# Minibinder mutations against a bacterial YdeI/OmpD-associated protein

The target is a bacterial YdeI/OmpD-associated family protein, or possibly one domain of it.

Target sequence: MYPPGLKMVELAKETGTWDALNEVDNLIIPEDLKIAFRDRPNSEVNFQAFPPSVRRGILEWIFNAKRPETRKKRIMETAELAKDNIRANQFR

Starting binder sequence: ELYYILRLFYSTIKKLVEAGVDDDDVDEPFAAFNDIKERYDFDDPDEALFLFMRMYYYIKRNQ

The two are predicted to dock like this:
């Protein structure tokens, strides 16, 4: 593989042409997540400081929840962990 | 080489979808991505994970 940096750029291009999720790509925070941030001081500031790819991954994870209970759990986890400057939706 | 990685992502994801992984289960695709990450040196693993998961969601939606 040569060079590693070019591989990630090309991979992003190919993936981008497969998906048209404009809200996630534009880092739009849904209202229910905004409410969860307001209940937890510093959580939104910390979330906004995460790298863009991390923020997009978390938002896409939330948007792709099929069950309402799953969406609520992901939102609460995102905001609670962000309060402690910890990224949700990461492999542990 | 990009072509190979995308084919590897795709084949991995197809196996997860065919195995009937729950639509809301991200632990299985995460574990599969970590196996790939152990074998390939990504210059930006956070971006690679994002792209892998985006492909996973797309394929699940279109089954």
């Amino acid at each position: 593989m040569y060079p590693p940096g070019l591989k990630m750029v090309e991979l992003a291009k190919e993936t981008g042409t497969w998906d048209a999720l404009n809200e996630v790509d534009n880092l739009i925070i849904p209202e229910d997540l905004k409410i969860a941030f307001r209940d937890r001081p510093n959580s939104e500031v910390n979330f906004q400081a995460f790298p863009p790819s991390v923020r997009r991954g978390i938002l896409e994870w939330i948007f792709n929840a099929k069950r309402p209970e799953t969406r609520k759990k992901r939102i609460m986890e995102t905001a609670e962990l962000a309060k402690d400057n910890i990224r949700a939706n990461q492999f542990r | 080489e990009l072509y190979y990685i995308l084919r590897l992502f795709y084949s991995t994801i197809k196996k997860l979808v065919e195995a009937g992984v729950d639509d809301d289960d991200v632990d299985e695709p995460f574990a599969a991505f970590n196996d790939i990450k152990e074998r390939y040196d990504f210059d930006d693993p956070d971006e690679a994970l994002f792209l892998f998961m985006r492909m996973y969601y797309y394929i699940k939606r279109n089954q």

All structures and binding effects described here are computed predictions, not measurements.

## Binder helices 2 and 3

Trial 1 introduces Leu49Lys into the starting binder, and predicted affinity increases. Leu49, in helix 3, has no persistent contact with the target, whereas lysine hydrogen-bonds to the backbone of target Asn89. Its long side chain ends in a hydrogen-bond donor that leucine lacks, which plausibly explains the gain. Binder Ala31 also comes to rest against target Phe91. This variant becomes the current lead.

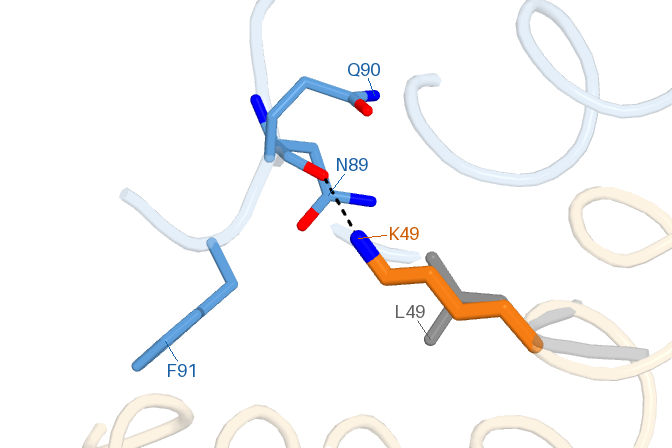
Leu49Lys near target Asn89, Gln90 and Phe91, with the old binder overlaid on the new pose (old side chain gray, new one orange, target residues blue). Here and below, any dashes link polar atoms that lie close in one sampled model; a bond that most other predictions lack is treated as absent in the text.

In trial 2, Met55Tyr leaves predicted affinity about the same. This helix 3 position trades contact with target Met8 for contact with target Thr15, and one may simply offset the other. Met55 is retained.

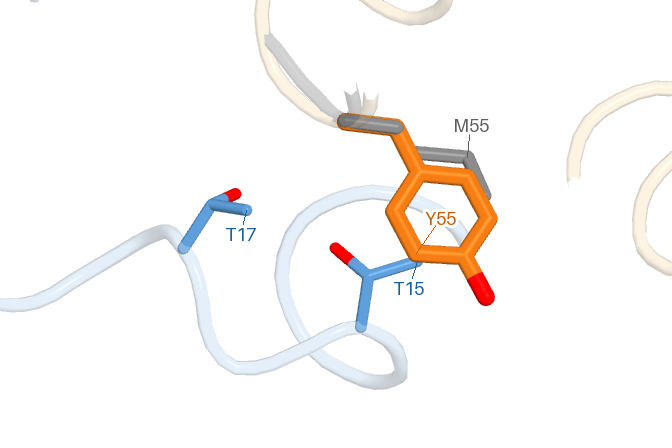
Met55Tyr near target Thr15 and Thr17, with the old binder overlaid on the new pose.

Trial 3, Phe30Asn + Tyr58Phe, is favored by the calculation. In helix 2, Phe30 lies against target Asn89, Gln90 and Phe91, while the smaller, polar asparagine hydrogen-bonds to Asn89. In helix 3, position 58 loses its contact with target Leu11.

The binder also repositions. Its Lys49 gains a hydrogen bond to the target Gln90 backbone and contact with target Phe91, its Ala31 and Asn34 leave Phe91, and its Glu47 loses a salt bridge to target Arg56. Pairing amide with amide at position 30 may help, but neither mutation is isolated. Both enter the current lead.

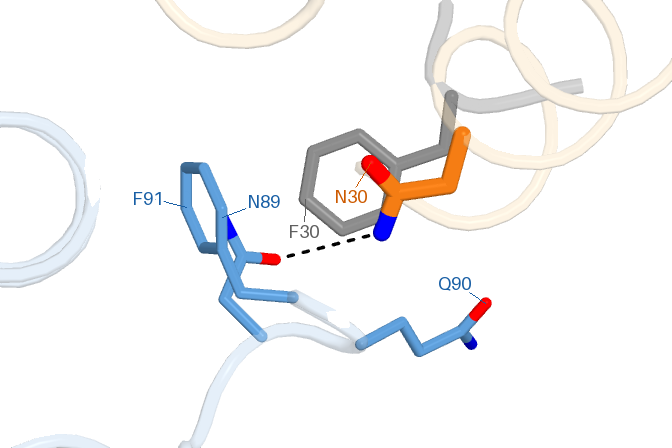
Phe30Asn beside target Asn89, Gln90 and Phe91.

## The binder's acidic loop and the helices that follow it

With Asp24Trp + Asn30His + Glu47Met in trial 4, the modelled interface deteriorates sharply, and no reliable pose is found. In the current lead, binder Asp24 sits in the loop before helix 2 and nestles against target Ala65, Lys66, Arg67 and Thr70. It forms a salt bridge with Arg67 and hydrogen bonds to Thr70 and the backbone of Lys66 and Arg67, while its own backbone bonds to target Arg74.

Bulky, neutral tryptophan seems ill suited to this polar site. However, binder Asn30, which bonds to target Asn89, and binder Glu47, which contacts target Ser53, change too, so the cause cannot be assigned. All three mutations are discarded.

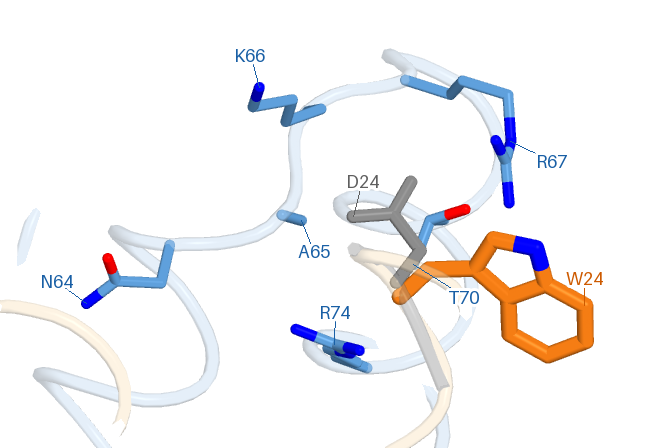
Asp24Trp overlaid on the earlier design's pose, near target Asn64 to Arg67, Thr70 and Arg74.

Trial 5 makes Val26Thr, and the modelled interaction gets stronger. Valine in helix 2 already rests against target Trp61. Threonine has a similar branched shape and keeps that contact, while its hydroxyl adds a hydrogen bond to Trp61, the likely source of the gain. Binder Ala31 and Asn34 return to target Phe91, whereas binder Lys49 loses its links to target Gln90 and Phe91, and binder Glu47 draws back from target Ser53. Thr26 joins the current lead.

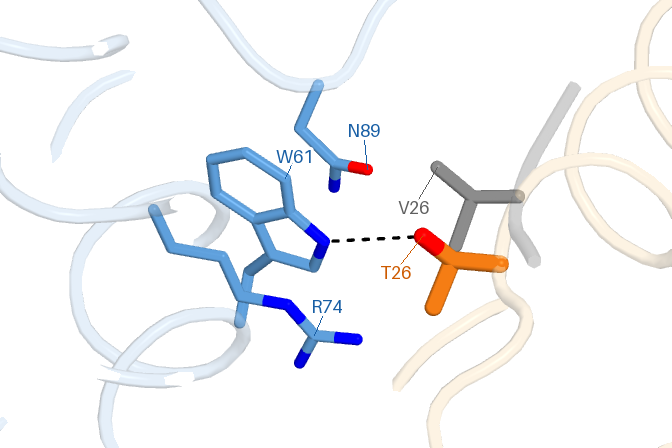
Val26Thr with target Trp61, Arg74 and Asn89.

For Pro29Ala + Glu47Leu + Leu51Ile in trial 6, the predicted effect is positive. Positions 29 and 51 have no lasting target contact before or after, and position 47 only grazes target Ser53 with either side chain. Binder Phe50 loses contact with target Gly57. The contacts therefore do not explain the gain. Alanine generally suits a helix better than proline and might steady helix 2, but no variant isolates it. All three are carried forward.

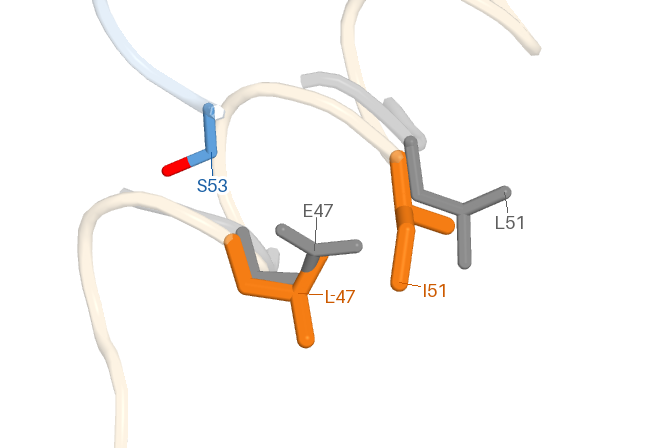
Glu47Leu and Leu51Ile, shown with target Ser53.

Trial 7 tests Asp24Val alone, and predicted affinity decreases steeply, with no dependable placement of the binder. Valine is close to aspartate in size, but its side chain can neither pair with target Arg67 nor accept hydrogen bonds from Thr70 and the target backbone. The result suggests that this site needs the carboxylate's chemistry as well as a compact residue. Asp24 stays.

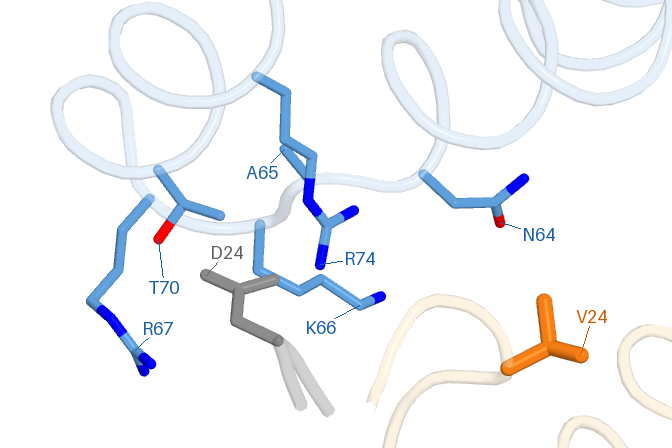
Asp24Val overlaid on the earlier design's pose, near target Asn64 to Arg67, Thr70 and Arg74.

## Aromatic residues of binder helix 3

Phe50Leu, in trial 8, is disfavored by the calculation. Phe50 lies against target Arg56. With leucine the binder settles differently, and the side chain touches target Leu21 and Ser53 as well as Arg56. Reaching more neighbors does not guarantee a better fit: a flat aromatic ring may complement arginine better than a branched aliphatic group does. The current lead keeps Phe50.

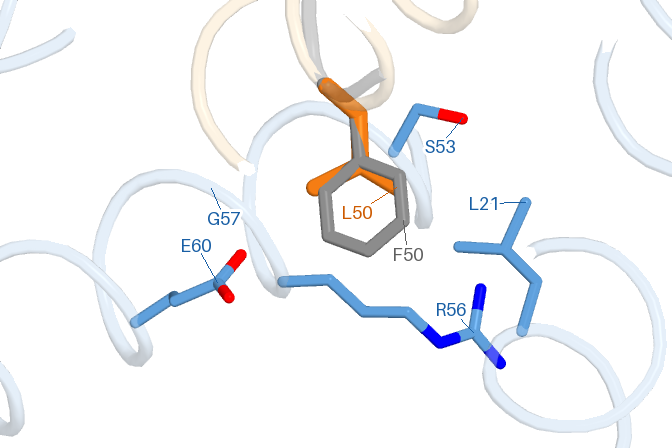
Phe50Leu near target Leu21, Ser53, Arg56, Gly57 and Glu60, with the old binder overlaid on the new pose.

In trial 9, Tyr57Ser makes the modelled interaction much weaker, leaving the binder's position uncertain. Tyr57 covers target Glu60 and Asn64, on the helix that also bears Trp61. Serine retains a hydroxyl but is probably too short to replace the surface that the ring provides. The mutation is dropped.

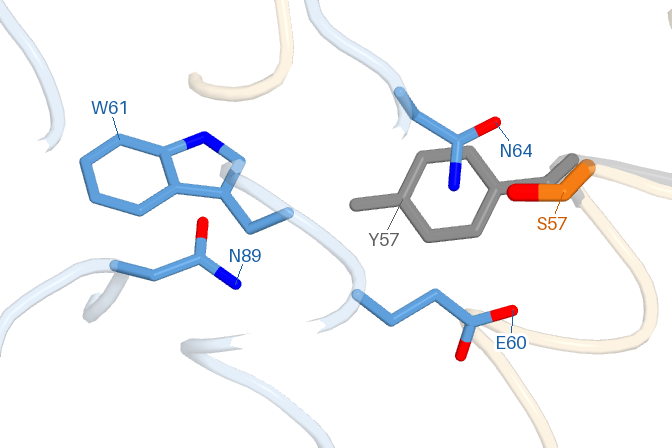
Tyr57Ser overlaid on the earlier design's pose, near target Glu60, Trp61, Asn64 and Asn89.

## Around target Trp61 and Asn89, and binder helix 1

Trial 10 combines Thr26Gln + Leu47Tyr, and the predicted effect is strongly negative. Where threonine fits against target Trp61 and hydrogen-bonds to it, glutamine only brushes target Trp61, Arg74 and Asn89. Tyr47 makes fuller contact with target Ser53 than leucine does, but binder Asn30 loses its hydrogen bond to target Asn89. Glutamine may be too long for a site that accommodates valine and threonine, although tyrosine could also contribute. Neither is kept.

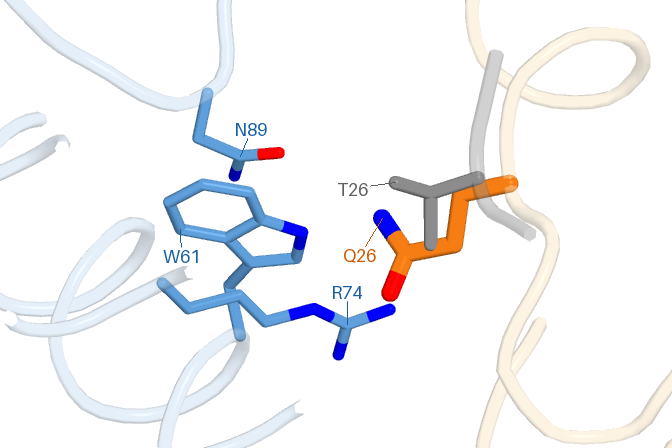
Thr26Gln with target Trp61, Arg74 and Asn89.

Under Asp22Phe + Asn30Leu in trial 11, the modelled interface deteriorates severely and no trustworthy complex emerges. In the current lead, Asp22 in the binder's loop forms a salt bridge with target Arg67, and binder Asn30 bonds to target Asn89 while touching Phe91. The hydrophobic replacements can make neither polar link. The starting binder has nonpolar Phe30 and still yields a pose, so losing the Asn89 bond may not be the whole cause. Both mutations are set aside.

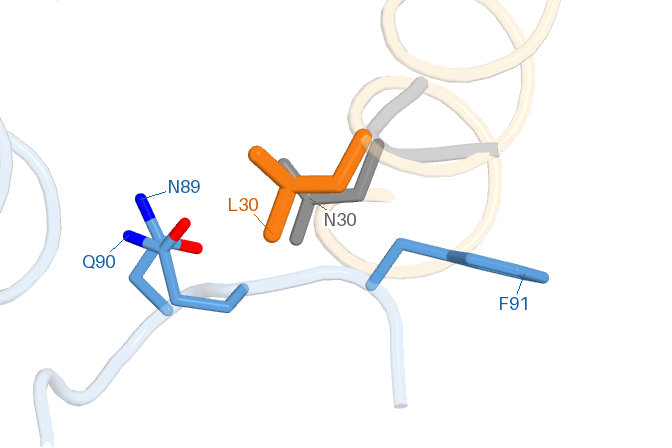
Asn30Leu overlaid on the earlier design's pose, near target Asn89, Gln90 and Phe91.

Trial 12, Leu8Val, is essentially neutral in the calculation. Neither side chain at this helix 1 position engages the target consistently, which fits the lack of effect. Leu8 remains in the current lead.

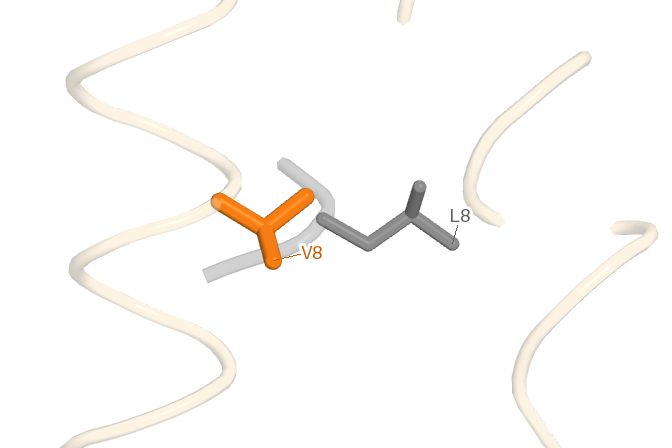
Leu8Val, with no target residue close enough to be drawn.

## Polar contacts and the surface around target Arg56

Trial 13 applies Asp24Pro + Asn30Glu, and predicted affinity decreases greatly, without a credible pose. Proline lacks the carboxylate that engages target Arg67 and Thr70, and it constrains the loop backbone that bonds to target Arg74. Glutamate puts a longer, charged side chain where asparagine meets target Asn89. The change at position 24 could suffice, given trial 7, so Glu30 cannot be judged separately. The current lead is unchanged.

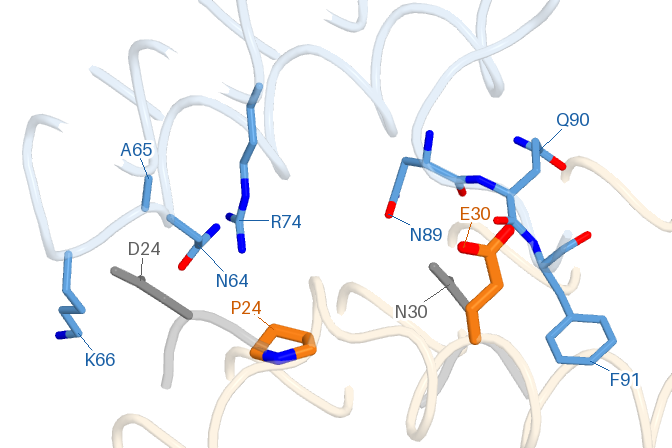
Asp24Pro and Asn30Glu overlaid on the earlier design's pose, with target Asn64 to Lys66, Arg74 and Asn89 to Phe91.

Asp24Ala + Asp46Asn + Leu47Arg, in trial 14, is heavily disfavored by the calculation, which cannot place the binder with confidence. Alanine cannot reproduce the side-chain bonds of Asp24. Binder Asp46, in helix 3, contacts target Val54 and forms a salt bridge with target Arg87, for which asparagine lacks the charge. Arginine replaces a leucine that only skims target Ser53. Together they make the binder less acidic opposite several target arginines, a plausible but unproven cause. None is adopted.

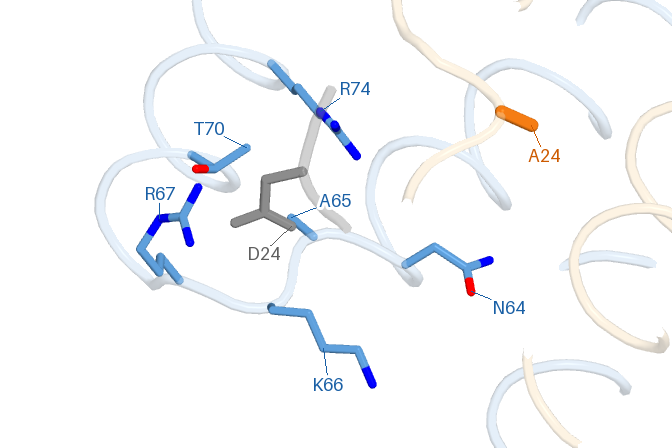
Asp24Ala overlaid on the earlier design's pose, near target Asn64 to Arg67, Thr70 and Arg74.

In trial 15, Asp22Ser + Asp24Lys + Arg54His leaves the modelled interaction far weaker and the pose unresolved. Both binder aspartates that pair with target Arg67 are gone, and lysine would bring a like charge toward it. Binder Arg54, in helix 3, bridges target Asp25 and Glu60, which the shorter, mostly neutral histidine is unlikely to do. Charge pairing probably suffers at both sites, and the variant is discarded.

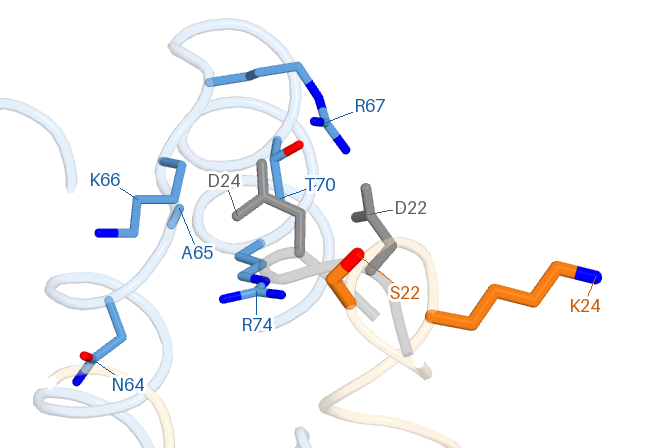
Asp24Lys and Asp22Ser overlaid on the earlier design's pose, near target Asn64 to Arg67, Thr70 and Arg74.

Trial 16 pairs Asp22Asn + Phe50Ala, and the predicted effect is markedly negative, with no well-defined binding mode. Asparagine preserves the shape of Asp22 but not its charge toward target Arg67, and alanine removes the ring that lies against target Arg56. The latter agrees with trial 8, although the two contributions are not separated. Neither is carried forward.

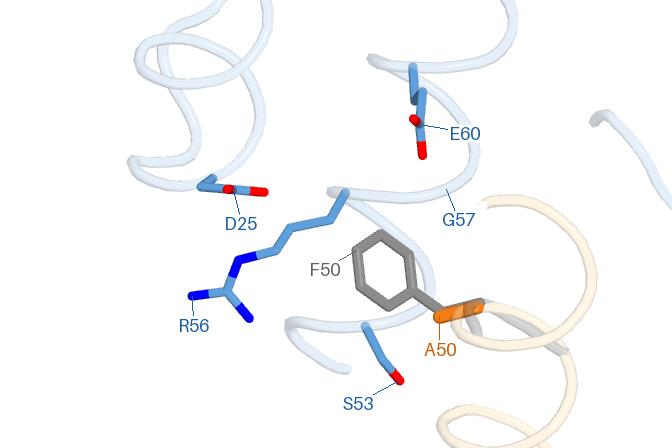
Phe50Ala overlaid on the earlier design's pose, near target Asp25, Ser53, Arg56, Gly57 and Glu60.

## The resulting design and the target's preferences

The best design overall comes from trial 6 and carries Val26Thr + Pro29Ala + Phe30Asn + Glu47Leu + Leu49Lys + Leu51Ile + Tyr58Phe. Its predicted affinity is far above that of the start, and its interface is modelled with confidence.

Final binder sequence: ELYYILRLFYSTIKKLVEAGVDDDDTDEANAAFNDIKERYDFDDPDLAKFIFMRMYYFIKRNQ

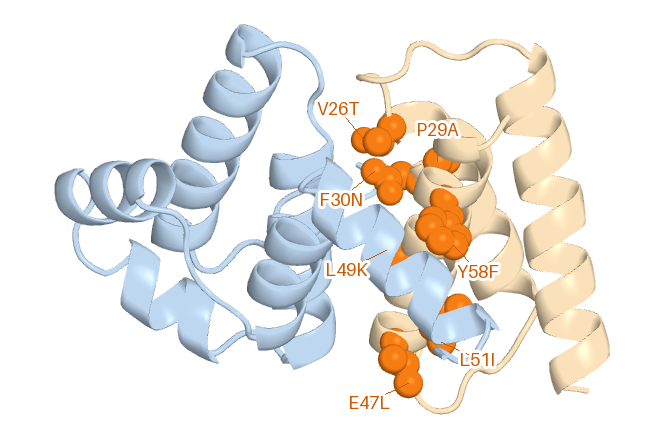
The final complex, with the target pale blue, the binder pale orange and the side chains that differ from the start as orange spheres.

The predictions favor an acidic binder loop facing the target's Ala65 to Arg74 stretch. Asp24 is the clearest requirement, since every variant replacing it loses a reliable pose. Binder Asp22 supports it at target Arg67, though it is never changed alone.

They also favor aromatic rings at binder positions 50 and 57, against target Arg56 and against target Glu60 and Asn64, respectively. Short hydroxyl-bearing Thr26 suits target Trp61, and the long donor Lys49 suits the backbone of target Asn89. With less direct evidence, they support binder Asn30 opposite target Asn89, binder Asp46 opposite target Arg87, and binder Arg54 opposite target Asp25 and Glu60. Positions 8 and 55 tolerate the substitutions tried.

On these calculations, a binder should avoid removing or reversing the loop's negative charge, shrinking either aromatic residue and, more tentatively, lengthening the side chain at position 26.